# Designing a minibinder against a Nocardia DUF6301 family protein

This site on a DUF6301 family protein from Nocardia mixes acidic and basic side chains with exposed aromatic and aliphatic ones, spread across a helix, several strands and loops. A binder has to cover the nonpolar patches while accommodating the charges around them. The structures and binding effects described here are computed, and none has been measured.

Target sequence: MRGDFDRAAEIVRLAADFDWTWSRDDLDRFCAVAHWTVTESRPRWASVTTDLDIENRQSHVHLDADSLLKYIDFGVTDRLSEEEAQSSELPAVWFRSLADRLLAELGLPNRRRETELRWDLPAVVIVARRASRDNYVAMTSPRYRAEQDRIDEDLANRPDEQW

Starting binder, 87 residues: KIKKKRLKEILRYRYNKAIKKISSSHGVLDDFMDSLEDKIEKSKDWDKVEKYLEKFEEKVDASNMESSEKEAFKEIIKYIIKLIKKS

Structure prediction before any mutation:
Amino acid sequence: MRGDFDRAAEIVRLAADFDWTWSRDDLDRFCAVAHWTVTESRPRWASVTTDLDIENRQSHVHLDADSLLKYIDFGVTDRLSEEEAQSSELPAVWFRSLADRLLAELGLPNRRRETELRWDLPAVVIVARRASRDNYVAMTSPRYRAEQDRIDEDLANRPDEQW
Amino acid sequence: KIKKKRLKEILRYRYNKAIKKISSSHGVLDDFMDSLEDKIEKSKDWDKVEKYLEKFEEKVDASNMESSEKEAFKEIIKYIIKLIKKS
């Protein structure tokens, strides 16, 4: 069970410097730069195999109904079983390492939460997350992120709809 | 009455929150969400949407998904049904 935080930081640097258009063409263009392989491609999602030195080499690509990219995420660590996750602090230990490497690469985040770090860069929003079974990073369209922020704010202020 | 656009926004919001807890998203879950959003968009009748959601919950229970994925789907489905009934 391990993580590849050095390669994750390299990928994030590549994403920060990438000439994003957030069209579907960016999928193949970014994979070429990252040396990742598209393994399945569907209208609203694609599967990618990464080059991180872990067993969980999965990346998923998420597109909207107009075939524009919403975000690309990738695993940074191996993935615990459900049973292992119930009693393991490993995802939290991993997240401290991931956070240290991304802070060194990107500086202070715009948002810091216990399980999430977020950097709003000019062409991409970088989100690092600790899930229950692993850590992952999402390279997110700024337009899509802004739309989700609007929805999140609106829904947080509507108690009857939250219930 | 809840509007289709609003229901789709709530559905996507709940799905995104559930995915944060599970790990990176999965193709099966994305296919389900696309199908559900299309059914909501095309439906003329909330009773039909509710029946579709109940049938889909049965499919989730019968699937070979991991336990945490099944629970996340079922909670989303239950929440959406409650919203439809409240409207």

Every mutation is in the binder. Each variant is built on and compared with the reference, the best design up to that point.

## R14N/S68A

R14N/S68A is predicted to bind worse than the starting design. In the reference, binder Arg14 in helix 1 hydrogen bonds to the backbone of target Gln162, and binder Ser68 in helix 4 bonds to target Glu82 through both backbone and side chain. Asparagine has less reach and alanine has no hydroxyl, but the variant cannot be placed reliably, so the cause is unresolved.

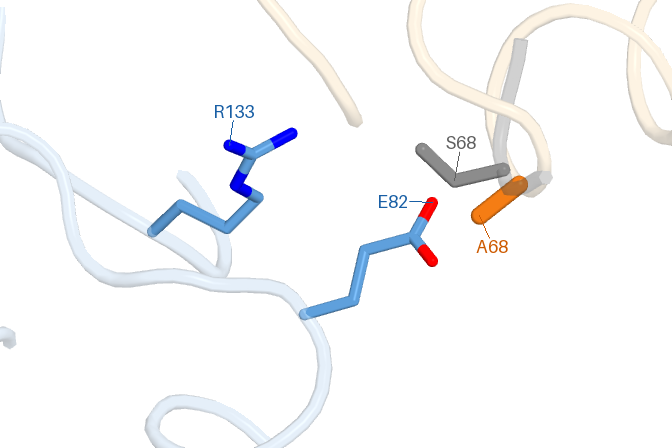
S68A near target Glu82 and Arg133, with the old side chain in gray, the new in orange and target residues in blue. Each close-up shows one of several predicted models, with close polar atoms joined by dashes; a bond that most other predictions lack is treated as absent in the text.

## K20R/G27A/D30M/K86H

This variant is also predicted to bind worse. In the reference, binder Lys20 lies against the like-charged target Arg129, and binder Asp30 touches target Trp45 and hydrogen bonds to His62. Binder Gly27 and Lys86 only graze target Trp45 and Trp163, respectively. No dependable binding arrangement emerges, and no single mutation can be blamed.

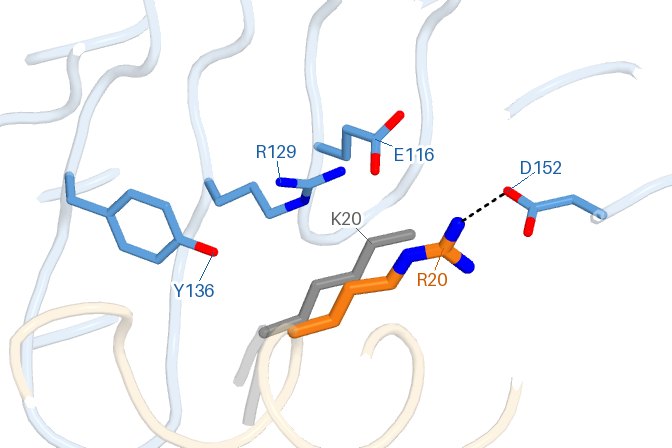
K20R with target Glu116, Arg129, Tyr136 and Asp152.

## D30W/L83Y

With D30W/L83Y, predicted binding is worse. Tryptophan replaces the binder aspartate beside target Trp45 and His62, while tyrosine replaces a leucine at the edge of target Glu161 and Trp163. The large rings may be hard to accommodate, though the modelled placement is too uncertain to tell. The starting design remains the reference.

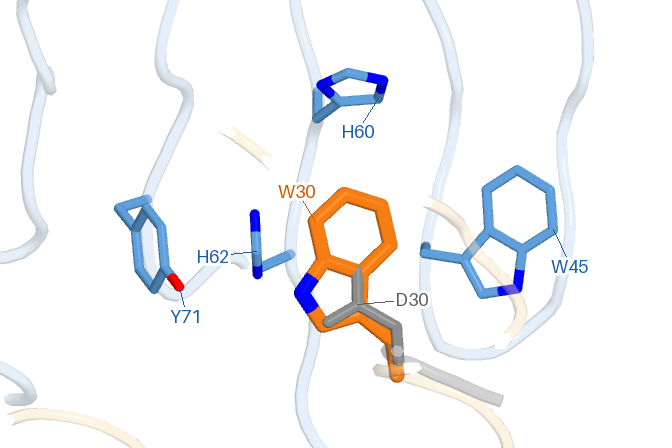
D30W beside target Trp45, His60, His62 and Tyr71.

## S24P

S24P is predicted to bind better and becomes the reference. Binder Ser24, in the loop after helix 1, hardly reaches target Asp73 and Tyr136. Proline rests against both, and its backbone hydrogen bonds to target His60. Its ring plausibly stiffens the loop while supplying a nonpolar surface for the tyrosine. Elsewhere, binder Arg14 trades its bond to target Gln162 for a salt bridge with Asp160.

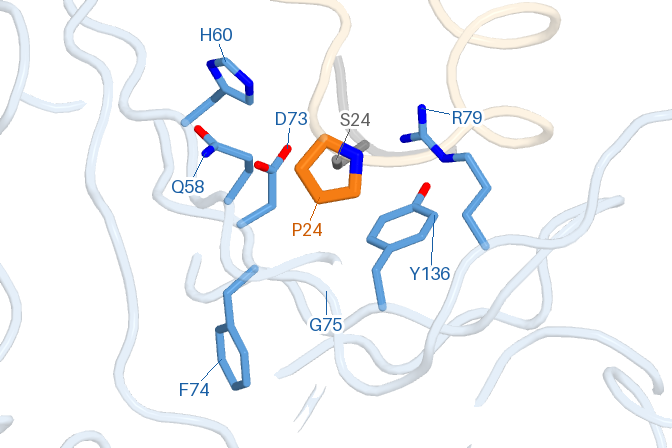
S24P among target His60, Asp73, Arg79 and Tyr136.

## K20R/K21D

K20R/K21D leaves predicted binding about the same and is not kept. The binder shifts, and its Arg20 leaves target Arg129 to form salt bridges with Asp73 and Asp134, though near the positive Arg79. Binder Asp21 bonds to target Ser132 through its side chain, where lysine uses only backbone, but approaches the negative Asp134. Binder Pro24 loses target His60 and Asp73, so gains and losses may cancel.

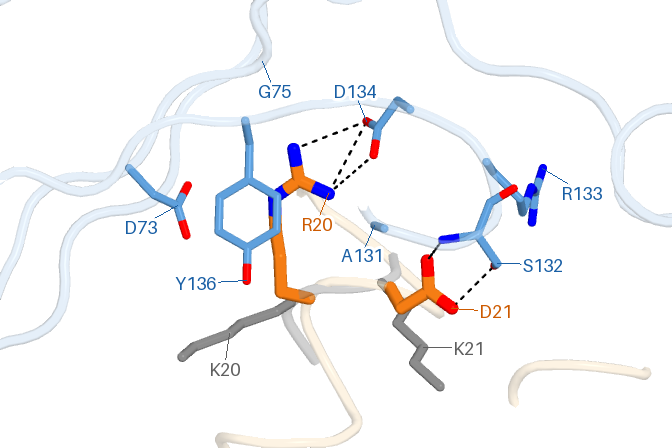
K20R/K21D near target Asp73, Ser132, Asp134 and Tyr136, with the old binder laid onto the new pose.

## E9D/H26S

The E9D/H26S variant is predicted to bind far better and is carried forward. Binder Glu9 only skims target Ile151 and Leu155, and the shorter Asp9 sits near target Asp154, a like charge. Binder position 26 scarcely meets target His60 as either histidine or serine. These contacts do not explain the gain. Smaller side chains may let neighbors settle, since binder Arg12 now packs against target Ile151 and binder Val28 against target Trp45.

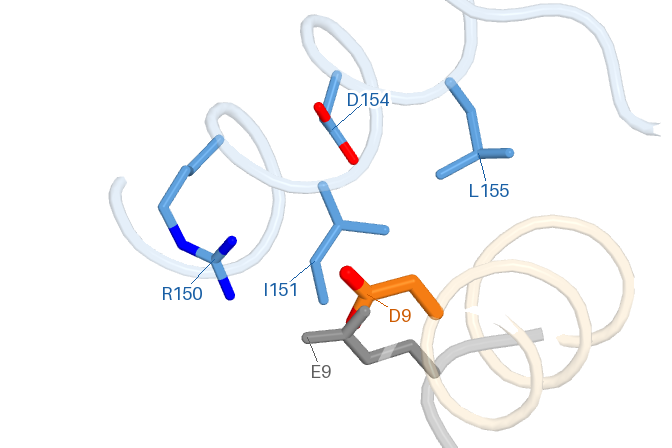
E9D beside target Arg150, Ile151, Asp154 and Leu155.

## I10V/K21D

Predicted binding is worse for I10V/K21D, which is dropped. Binder Ile10 contacts target Asp160 and Trp163, whereas the smaller valine keeps only Trp163. Binder Asp21 replaces a backbone-to-backbone bond to target Ser132 with side-chain bonds. Nearby, binder Ser23 loses contact with target Arg79 and Asp134, and binder Pro24 with target Asp73. That loop rearrangement may matter, but the two mutations cannot be separated here.

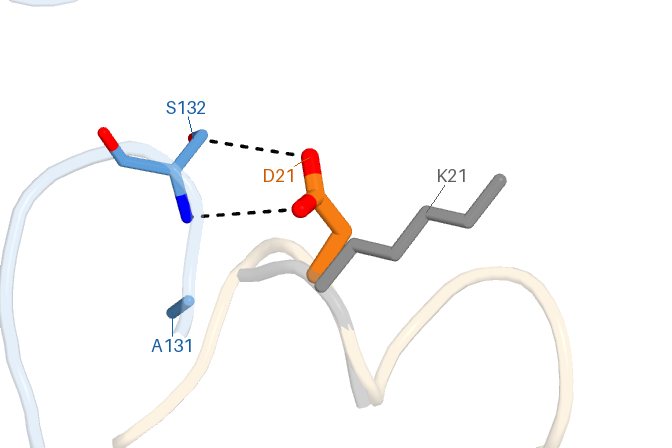
K21D next to target Ala131 and Ser132.

## K20I/K21E/E69R/I84L

This combination is predicted to bind far worse. Binder Ile20 still touches target Arg129, without the repulsion, but loses the backbone bond to Tyr136. Binder Glu21 keeps its backbone pairing with target Ser132, and position 84 stays off the interface. In helix 4, E69R gives up a salt bridge with target Arg133 and puts a positive charge near target Arg79. That reversal is a likely contributor, though it is not tested alone.

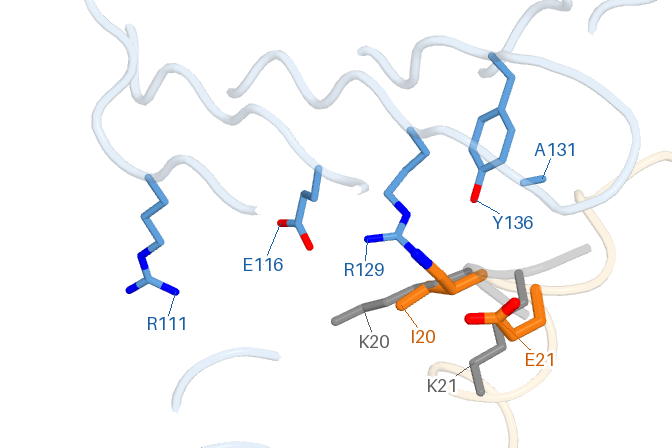
K20I/K21E with target Glu116, Arg129, Ala131 and Tyr136.

## Y13A/I84F

Y13A/I84F is likewise predicted to bind far worse, leaving the reference unchanged. Binder Tyr13 lies across Asp152 and Leu155 on the target helix. Alanine retains only Leu155, and neighboring binder Arg12 comes away from target Ile151. Losing the ring's broad surface probably hurts. Binder Phe84 makes no lasting target contact, but its bulk could disturb the binder's own fold.

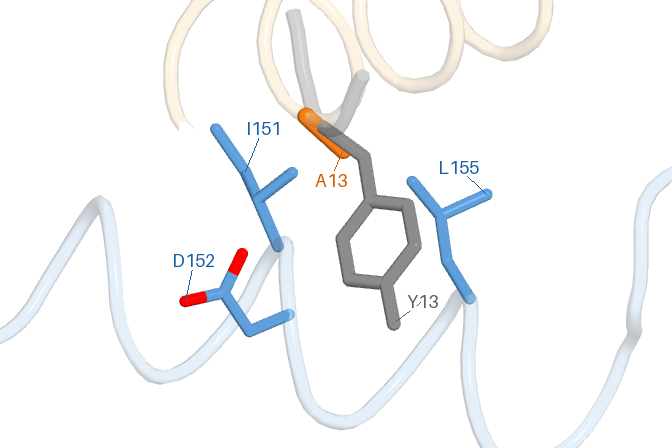
Y13A facing target Ile151, Asp152 and Leu155.

## S23G/M33Y

S23G/M33Y is predicted to bind better, giving a new reference. Glycine gives up the hydrogen bonds from binder Ser23 to target Arg79 and Asp134, and position 33 in helix 2 has no steady target contact before or after. The local contacts therefore offer no explanation. A more accommodating loop or altered internal packing may help seat helix 1, where binder Asp9, Ile10 and Arg12 gain contact with target Ile151, Leu155 and Tyr144, respectively.

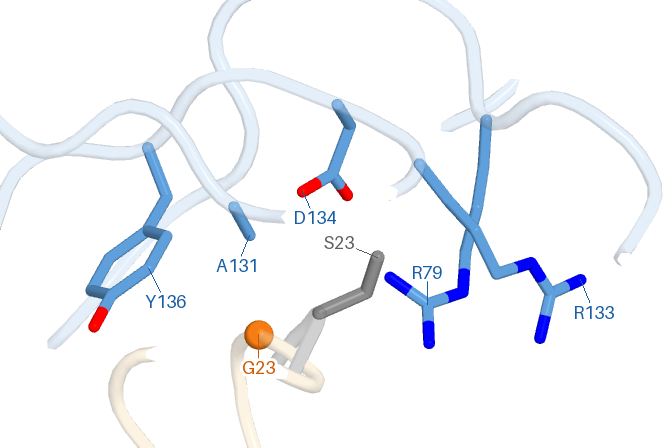
S23G near target Arg79, Asp134 and Tyr136.

## I19L/S26T

Predicted binding is essentially unchanged by I19L/S26T, and neither mutation is retained. Binder Leu19 brushes target Tyr136, as isoleucine does, and also Tyr71. Binder Thr26 is as marginal to target His60 as serine is. Both are conservative swaps at the rim of the interface.

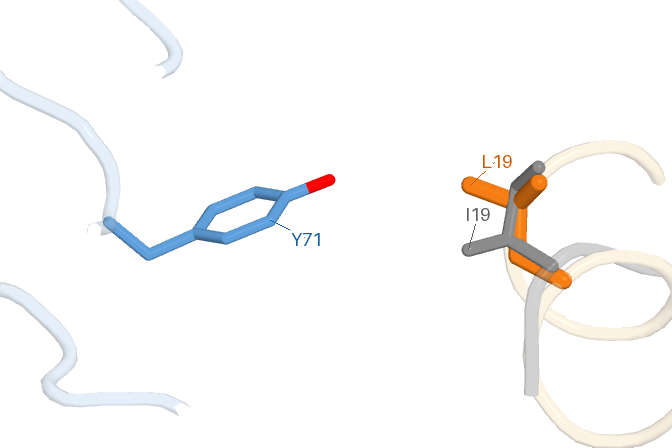
I19L beside target Tyr71.

## R14K

R14K makes no appreciable difference to predicted binding and is not kept. Binder Arg14 forms a salt bridge with target Asp160, while lysine, despite the same charge, finds no lasting partner. The bridge apparently contributes little, as is common for ion pairs exposed to water.

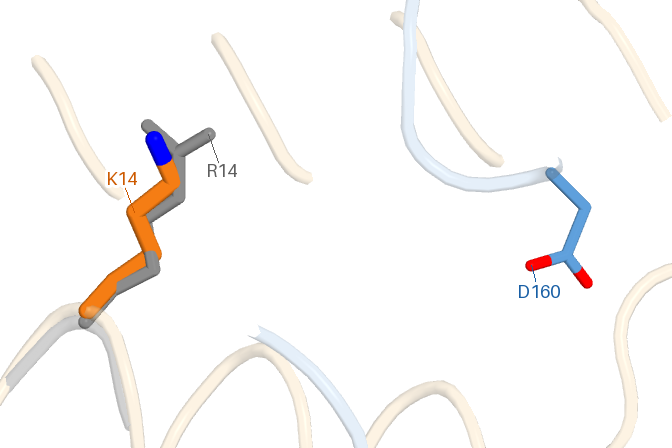
R14K near target Asp160.

## I10V/I22L/D30I/S68D

This variant is predicted to bind better, and all four mutations enter the reference. Binder Val10 preserves packing against target Leu155, and binder Leu22 preserves a backbone bond to target Arg79. Binder Ile30 keeps the contact with target Trp45 and exchanges a hydrogen bond to His62 for packing, which suits an aliphatic side chain between rings.

Binder Asp68 retains the backbone bond to target Glu82 and adds a salt bridge with Arg133, at the cost of like charge near Glu82. Positions 30 and 68 change most in chemistry, but neither can be credited alone.

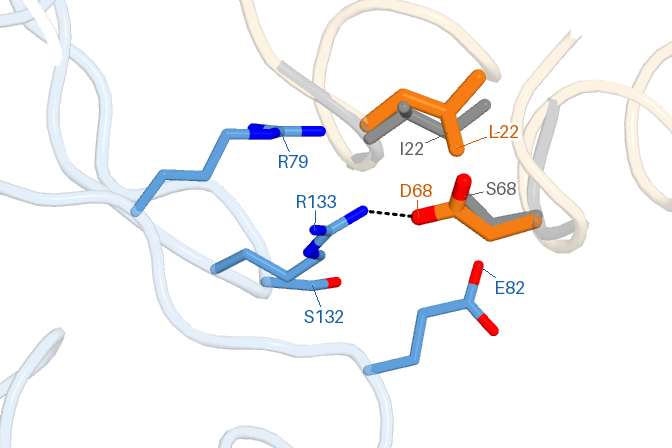
S68D and I22L with target Arg79, Glu82, Ser132 and Arg133.

## N16S

With N16S, predicted binding holds steady, and the reference stays. Binder Asn16 both hydrogen bonds to and rests against target Gln148, which the shorter serine hardly reaches. The bond seems dispensable, perhaps because water can take its place.

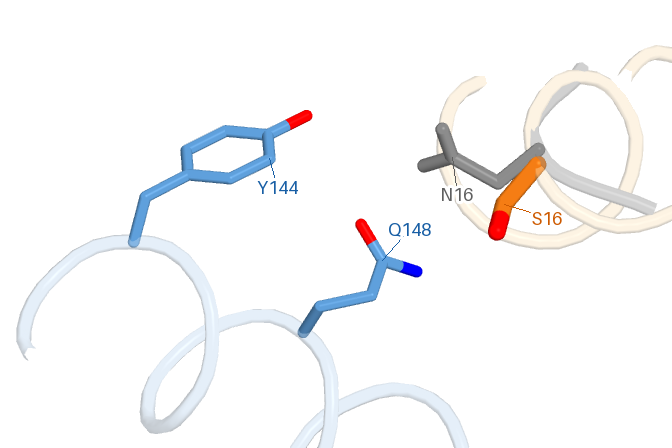
N16S beside target Tyr144 and Gln148.

## L83M

L83M is predicted to bind about as well as the reference and is not adopted. Leucine and methionine at this helix 4 position both pack against target Trp163. Either medium-sized nonpolar side chain appears to serve.

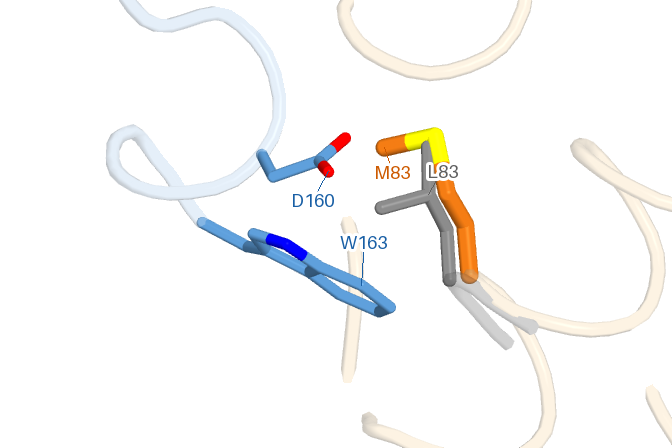
L83M near target Asp160 and Trp163.

## N16S/K21D

N16S/K21D produces no clear change in predicted binding and is set aside. Binder Ser16 again lets go of target Gln148. Binder Asp21 keeps the backbone pairing with target Ser132 and adds a side-chain bond to it. Since N16S alone is neutral, K21D appears roughly neutral here too, despite reversing the charge.

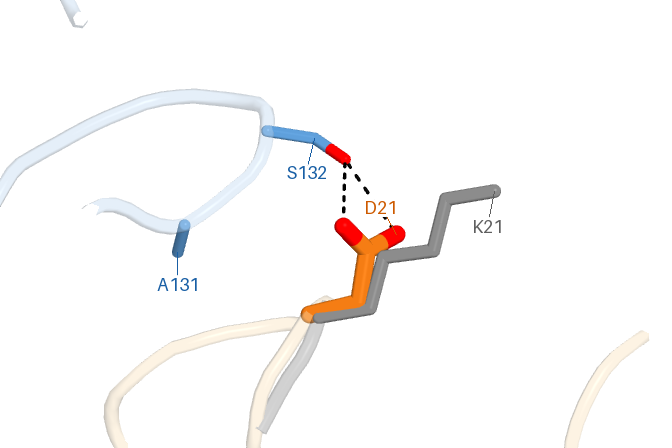
K21D alongside target Ala131 and Ser132.

## The resulting design

The best design carries E9D/I10V/I22L/S23G/S24P/H26S/D30I/M33Y/S68D. It is predicted to bind far better than the starting design, and its interface is modelled with confidence.

Final binder: KIKKKRLKDVLRYRYNKAIKKLGPSSGVLIDFYDSLEDKIEKSKDWDKVEKYLEKFEEKVDASNMESDEKEAFKEIIKYIIKLIKKS

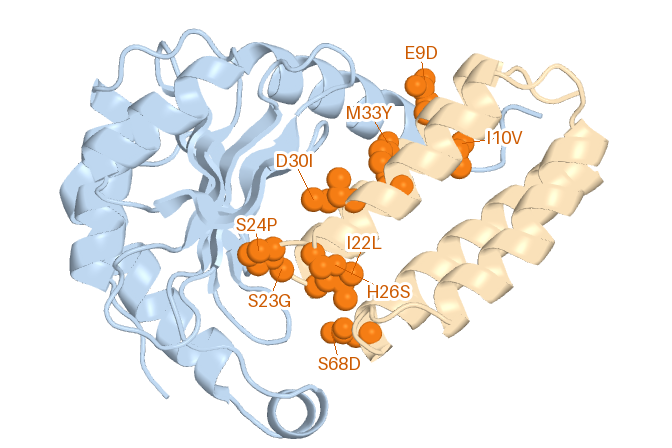
The whole final complex, with the target in pale blue, the binder in pale orange and side chains that differ from the start as orange spheres.

## What the predictions favor

Along the target helix, the predictions favor broad coverage of Tyr144, Ile151 and Leu155, supplied by an aromatic at binder position 13, a long Arg12 that also pairs with target Glu147, and compact residues at 9 and 10. In the binder loop they favor proline at 24 against target Asp73 and Tyr136, the only improvement traced to a single mutation, with small residues at 23 and 26. Binder positions 21 and 22 hold target Ser132 and Arg79 through their backbones.

The preferred design also places isoleucine at binder position 30 against target Trp45 and His62, and a medium nonpolar residue at 83 against target Trp163. Acidic binder residues complement the target's arginines, with position 34 facing Arg44 and positions 66 and 68 facing the Arg79 and Arg133 patch. The side-chain bonds from binder positions 14 and 16 appear optional.

The changes to avoid, each seen only in combination with others, are truncating binder Tyr13, putting positive charge at 69 near the target's arginines, and introducing large rings at 30 and 83 together.